# Interface mutations in a minibinder against a Listeria SMI1/KNR4 family protein

The target is an SMI1/KNR4 family protein from Listeria, possibly a single domain of it.

Target sequence: MLVNLLRQIAEEQKSFDEEPEAPATETEILELKRRTNDDKISDVWFPDYADFLKIRNGLDYDGLVIYNANMTDTNNGFIAANEIWNENDWEDNYVFLGDSNISWYCYSITKNIFLELDKPSGDIINQFSSLNELLEAAIRNILCNIG

Its binding site combines acidic side chains with aromatic and neutral polar ones. The starting design is a 74-residue minibinder that meets this surface mainly through helices 3 and 4 and the loop between them.

Starting sequence: SLSLAEIFANNEAGQGKGEVLQAVIEELEKMPDSPKVDKLRVRAARYLRMLRQGRLTASAVRTLARQLKAVAAE

A model of the two together, with the target as the first chain:
């Protein structure tokens, strides 16, 4: 369950005197929606991503980044990350939600499915029917390194 | 070699992952042994292997640098 996985990351963050990412504000989420390209925004993925951001405004831990709603964050912002990744010549229309040392995590507009793509090949290596399943898989991959 | 202040400044500036990681390893070698320091030494070694494979992200290095800052302040 996603909440349990986030708690485990938060416990290690707190053990190193870090605080978990604060929730995104309603203003940040509204601005995120306005700034997202109209051809990529949809009710299939955006409400669930917004619900996650209201719990934690992204994640940046042990190589895993889940993008945040901060419009000026050039490292981990959703808008900045999608600008960078969409410079690649992808075979599909993707919304990028996060990345790790070995994977991109995204939503395929054309397939209506959440995906894990291999870095650097772009090959599909996992599929998920929901954002929560994608997030759980991504977080479990890094939790095995906490020990 | 970089000082702690230089490690944090270079990390914020987005300077090369290899330089930051090397400096973190050097600082960890100087610290007294403890469970947290030992955990970070193991993590840094794993990251160095990933860097050599071309698979280390800036996020990994930022995590390690933040954790070093916390341990150094204890």

On the target, Glu12, Ser15 and Phe16 lie in a helix, followed by Glu18 in a loop. Target residues Asp60, Tyr61, Asp62 and Gly63 run from a strand into another loop, and Asn101, Ile102 and Asn145 extend the site.

Each step is compared with the template, meaning the best design up to that point. All structures and outcomes are computed rather than measured, and real binding may differ.

## 1. R43Y

The R43Y mutation in helix 3 is predicted to be affinity-reducing. Binder Arg43 forms a salt bridge with target Glu12, which a neutral tyrosine cannot reproduce. The variant cannot be placed reliably on the target, so the lost charge is only a plausible cause. The template is unchanged.

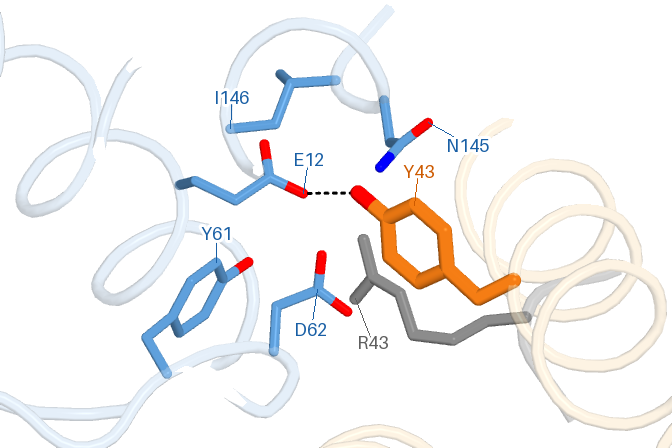
R43Y is shown near target Glu12, Tyr61 and Asp62, with the old side chain gray, the new one orange and target residues blue. These views use one predicted model apiece and draw its polar contacts as dashes; the text counts only contacts that most of the models share.

## 2. Q67M

The binder bearing Q67M in helix 4 is expected to hold the target about as well as the template does. Binder Gln67 rests against target Phe16 and hydrogen-bonds to Tyr61. Methionine gives up that bond but lies against target Glu12, Phe16 and Tyr61, so broader packing may offset the polar loss. The mutation is not kept.

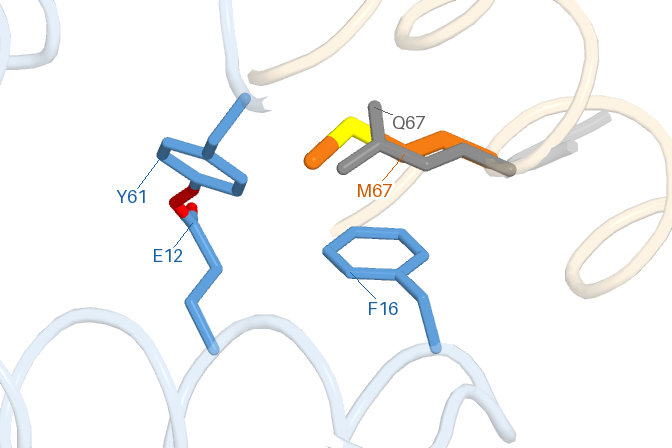
Q67M is shown with target Glu12, Phe16 and Tyr61.

## 3. S59L and Q67I

Together, the helix 4 substitutions S59L and Q67I greatly reduce predicted affinity. In the template, binder Ser59 hydrogen-bonds to target Asp60 and the Gly63 backbone, while binder Gln67 bonds to target Tyr61. Neither hydrocarbon replacement can make such bonds. The modelled complex is too uncertain to show new contacts, and neither mutation can be blamed individually. Both are discarded.

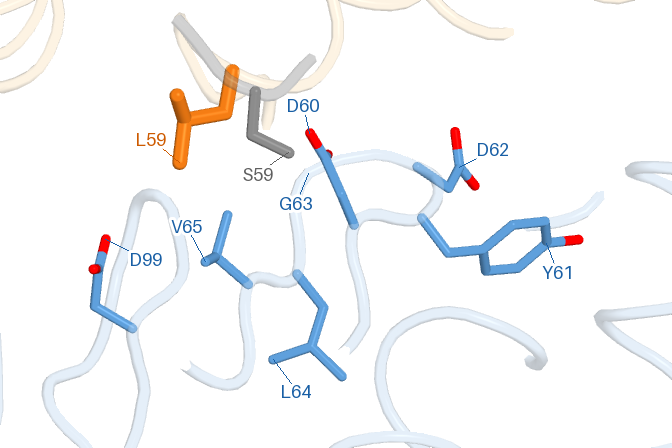
S59L is shown with target Asp60, Tyr61, Asp62 and Gly63.

## 4. Y47N

Against the target, the Y47N variant is predicted to perform far better than the template. Tyr47, in binder helix 3, hydrogen-bonds to target Asp62, whereas the smaller asparagine only grazes target Asn101. Binder Gln67 also loses its bond to target Tyr61. These contacts do not explain the gain, although removing a bulky ring might let the helices settle more comfortably. Y47N enters the template.

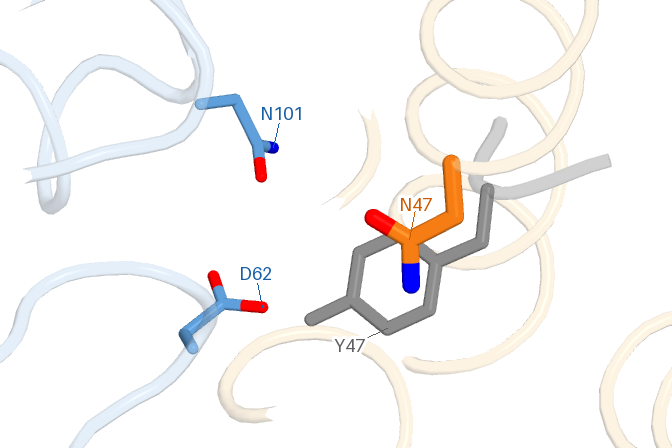
Y47N is shown with target Asp62 and Asn101.

## 5. Q67R

Q67R is classed as affinity-reducing in the prediction. Binder Gln67 now contacts only target Phe16. Arginine keeps that contact and adds salt bridges to target Glu12 and Glu18, while binder Ala70 comes away from Phe16. The new charge pairs look favorable, so the contacts give no clear account of the decline, though the lost packing may contribute. The template keeps Gln67.

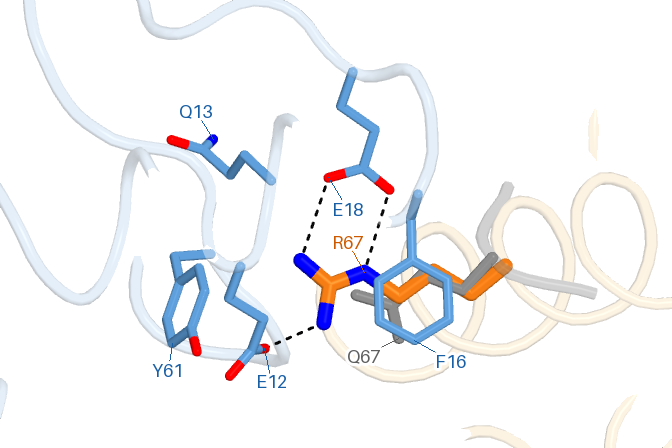
Q67R is shown with target Glu12, Phe16 and Glu18.

## 6. M50L and T63H

The binder carrying M50L and T63H is modelled as binding better than the template. In helix 3, Leu50 retains methionine's contact with target Asn101 but not with Ile102. In helix 4, His63 preserves threonine's packing and hydrogen bond at target Asp62, and it also lies against target Tyr61 and hydrogen-bonds to Glu18.

Elsewhere, binder Arg66 gains a salt bridge to target Asp60, and binder Ser59 releases target Asp60 and Gly63. The longer reach of the polar histidine ring may help, but its effect is not separated from that of M50L. Both mutations are carried forward.

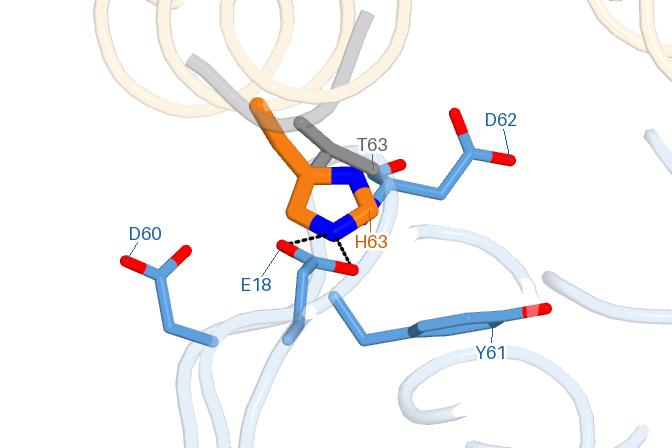
T63H is shown with target Glu18, Asp60, Tyr61 and Asp62.

## 7. A70L

The A70L substitution in helix 4 is roughly neutral for computed affinity. Alanine sits against target Phe16, whereas leucine meets target Glu18 instead. Binder Leu4 picks up contacts with target Asn88, Trp90 and Pro120, but binder Arg43 loses its salt bridge to target Asp62, and binder Lys36 its packing with target Ser15. These gains and losses may cancel. The template stays as it is.

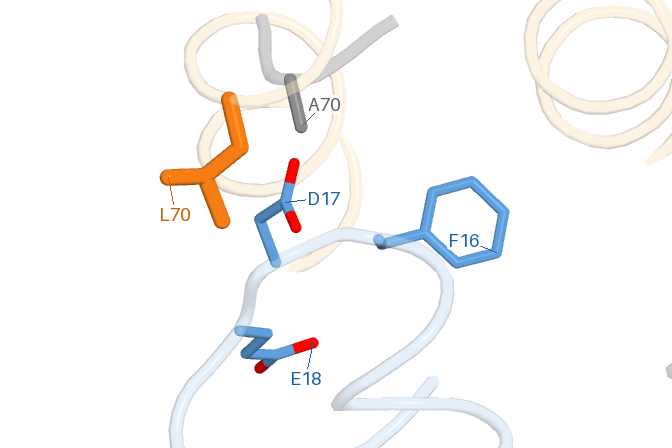
A70L is shown with target Phe16, Asp17 and Glu18.

## 8. Q67R

On the present template, the Q67R variant is predicted to perform better against the target. Binder Gln67 here hydrogen-bonds to target Glu12 and Glu18. Arginine turns these into salt bridges and still lies along target Phe16. Binder Arg46 gains a hydrogen bond to the target Asp62 backbone, while binder His63 loses its bond to target Glu18.

The same mutation fares worse in step 5 despite making the same direct contacts. The templates differ only by M50L and T63H, which suggests that the value of this arginine depends on its surroundings. Q67R joins the template.

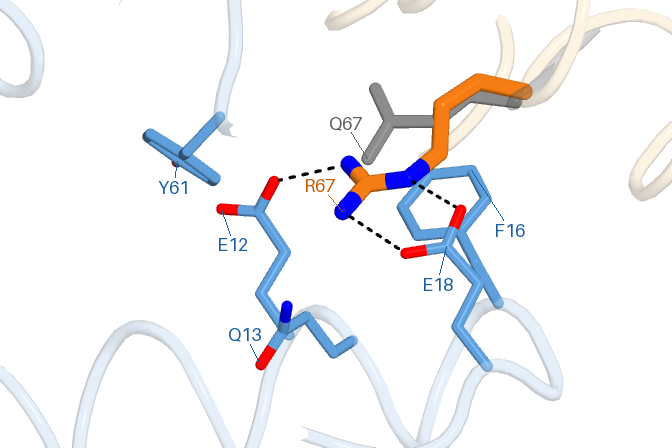
Q67R is shown with target Glu12, Phe16, Glu18 and Tyr61.

## 9. R67L

The prediction marks R67L as strongly affinity-reducing. Leucine still touches target Phe16 and Glu18 but cannot pair with the glutamate charges. Binder Arg43 also loses its bridge to target Asp62. New contacts appear near the binder's N terminus, including Leu4 with target Trp85 and Trp104, but they apparently do not compensate. Arg67 is retained.

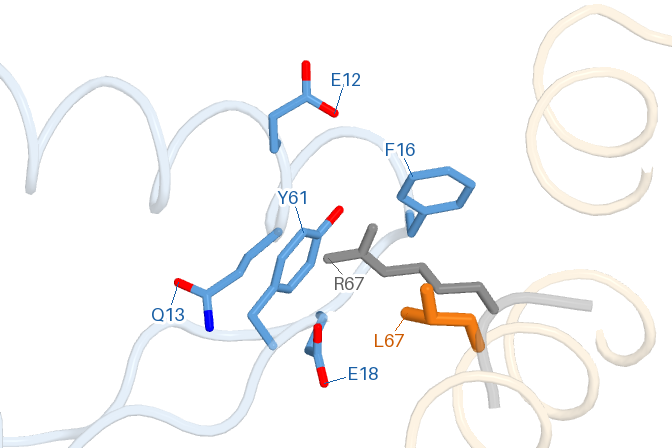
R67L is shown with target Glu12, Phe16 and Glu18.

## 10. R67K

The binder bearing R67K is expected to hold the target less well than the template. Lysine preserves the positive charge, the contact with target Phe16 and the salt bridge to Glu18, but it no longer engages target Glu12. Arginine's longer side chain and broad guanidinium group seem better suited to spanning the glutamates. The mutation is dropped.

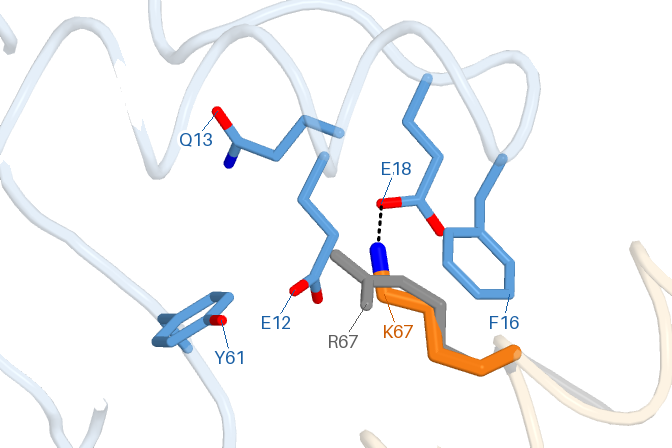
R67K is shown with target Glu12, Phe16 and Glu18.

## 11. R67G

The R67G substitution sharply reduces modelled affinity. Glycine makes only glancing contact with target Phe16 and forms no salt bridges. Neighboring binder Arg66 also loses its bridges to target Glu18 and Asp60, although binder Ser59 and Arg62 take up contacts with Asp60. The missing side chain probably accounts for much of the loss, and glycine may also loosen helix 4. The template is unchanged.

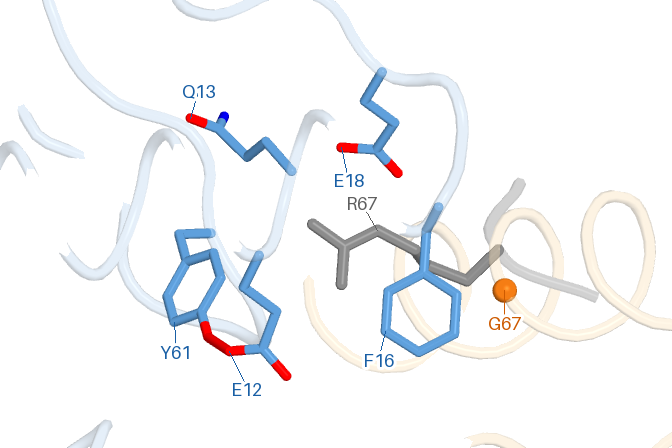
R67G is shown with target Glu12, Phe16 and Glu18.

## 12. A60N and E74Q

Against the target, the variant with A60N and E74Q is predicted to perform far worse than the template. Ala60, in binder helix 4, just brushes target Asp62, Gly63 and Asn101. Asparagine hydrogen-bonds to the Asp62 backbone and to Asn101, but the binder shifts position. Despite further new hydrogen bonds, binder Leu40 leaves target Phe16 and binder Arg43 loses its bond to target Tyr61.

Binder residue 74, at the C terminus, has no persistent target contact in either form. Crowding at position 60 is therefore a reasonable inference, although the mutations are not tested apart. Neither is kept.

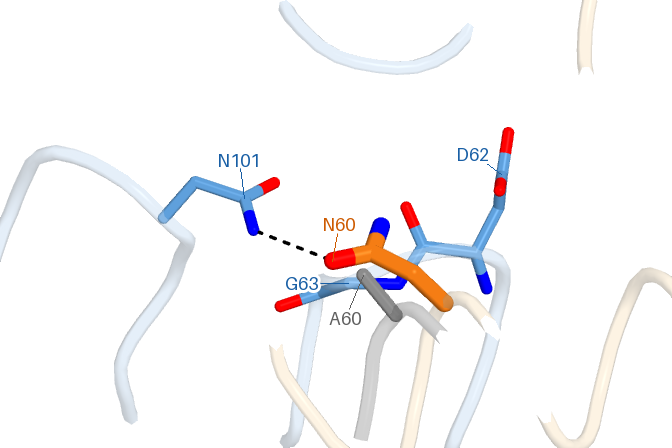
A60N is shown with target Asp62, Gly63 and Asn101.

## 13. K39T

K39T in helix 3 is computed to be approximately affinity-neutral. Binder Lys39 forms a salt bridge with target Glu12, whereas threonine finds no stable partner. The bridge may be dispensable because binder Arg43 and Arg67 already engage that glutamate. The template keeps Lys39.

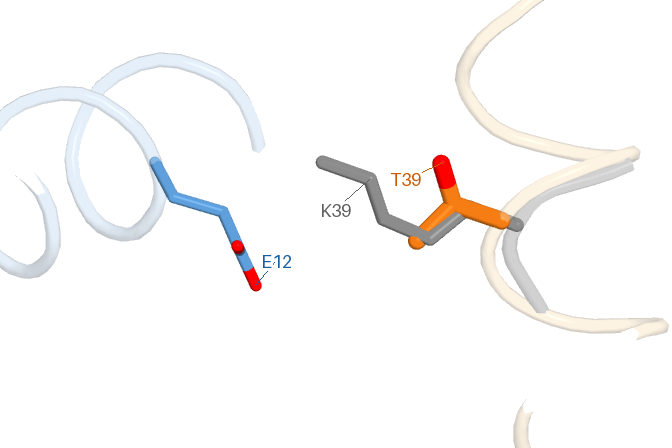
K39T is shown with target Glu12.

## 14. K36V

With K36V in helix 3, the binder is predicted to attach less well than the template. Binder Lys36 lies along target Ser15 and Phe16 and hydrogen-bonds to the Ser15 backbone. The short, nonpolar valine keeps only the Phe16 contact, which suggests that reaching Ser15 is useful. Lys36 stays.

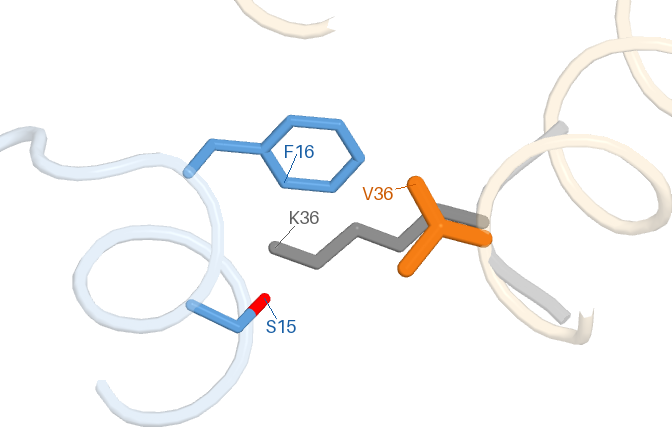
K36V is shown with target Ser15 and Phe16.

## 15. R43L

The R43L substitution greatly lowers expected affinity. In this template, binder Arg43 bridges target Glu12 and Asp62 and hydrogen-bonds to Tyr61, linking separate segments of the site. Leucine scarcely reaches Asp62, and binder Glu74 ends up near the like-charged target Asp17. Loss of the polar network is the likeliest cause, and the mutation is discarded.

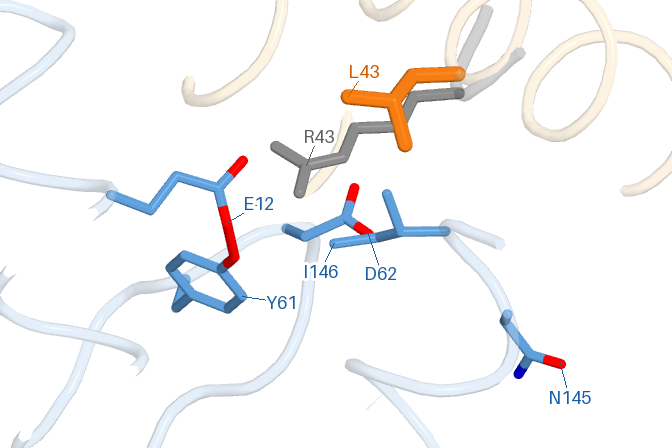
R43L is shown with target Glu12, Tyr61 and Asp62.

## 16. R43Y

Against the target, the R43Y variant is modelled as performing far worse than the template. Tyrosine hydrogen-bonds to target Glu12 and rests against Asp62, but arginine's salt bridges are gone. Binder Arg46 also loses its hydrogen bond to target Asn145, and binder Arg66 its bridge to target Glu18. Taken with steps 1 and 15, this suggests that neither bulk nor a neutral hydrogen bond can replace the charge. Arg43 is retained.

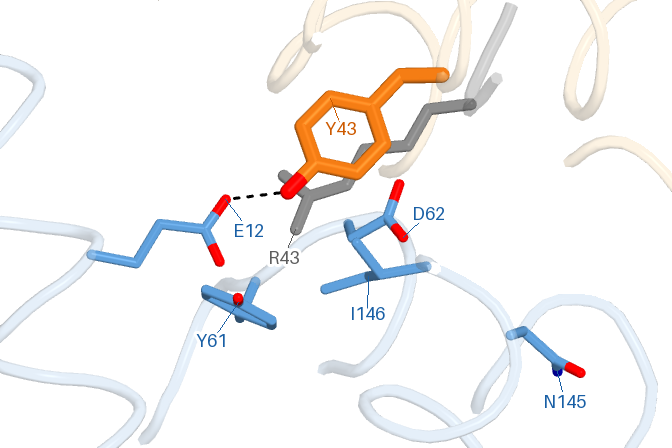
R43Y is shown with target Glu12, Tyr61, Asp62 and Asn145.

## 17. V42Q and A60L

The combination of V42Q and A60L is predicted to be strongly affinity-reducing. Val42, in binder helix 3, lightly touches target Asn145, while glutamine makes no lasting contact. Binder Leu60 presses against target Gly63 and Asn101, which alanine only skims, and binder Arg46 loses its hold on target Asn145 and the Asp62 backbone. As in step 12, a larger residue at position 60 may fit poorly, but V42Q could also contribute. Neither mutation is adopted.

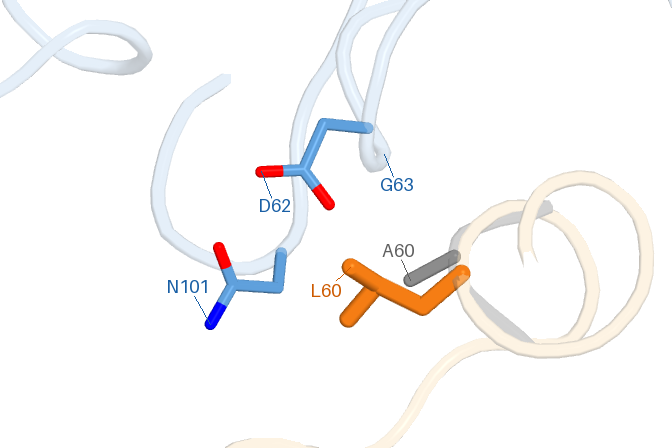
A60L is shown with target Asp62, Gly63 and Asn101.

## The resulting design and the target's preferences

The best design overall is the template from step 8, which carries Y47N, M50L, T63H and Q67R. It is predicted to bind far better than the starting design, and its interface is modelled with confidence.

Final sequence: SLSLAEIFANNEAGQGKGEVLQAVIEELEKMPDSPKVDKLRVRAARNLRLLRQGRLTASAVRHLARRLKAVAAE

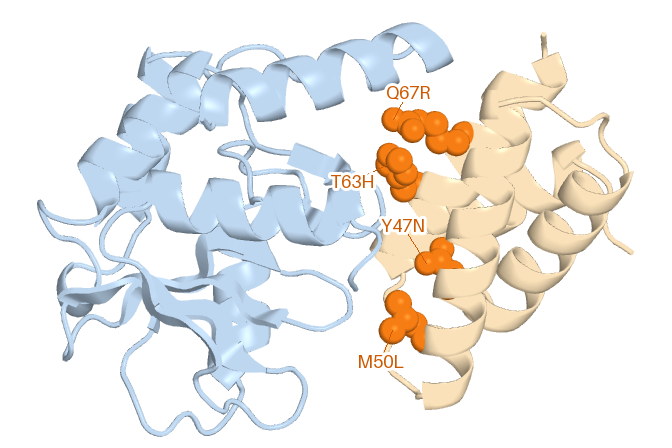
The final complex is shown with the target pale blue, the binder pale orange and the side chains that differ from the start as orange spheres.

The predictions favor a binder that spans the target's acidic groups with long, positively charged side chains. Binder Arg43 links target Glu12 to Asp62, and binder Arg67 links target Glu12 to Glu18 while covering Phe16. Arginine at 67 is favored only with Leu50 and His63 present, a pair that helps when introduced together. Lysine is preferred to valine at binder position 36 and asparagine strongly to tyrosine at 47, while the charge at 39 appears optional.

Binder Leu40 and Val71 supply nonpolar contact with target Phe16, and binder Arg46, Arg55, Thr57 and Arg66 add polar contacts, although none of these is varied. The predictions argue against replacing the arginines at 43 and 67 of this design with neutral residues, and even lysine falls short at 67. More tentatively, because the evidence comes from paired mutations, they favor keeping binder position 60 small and avoiding a bulky hydrophobic residue at 59.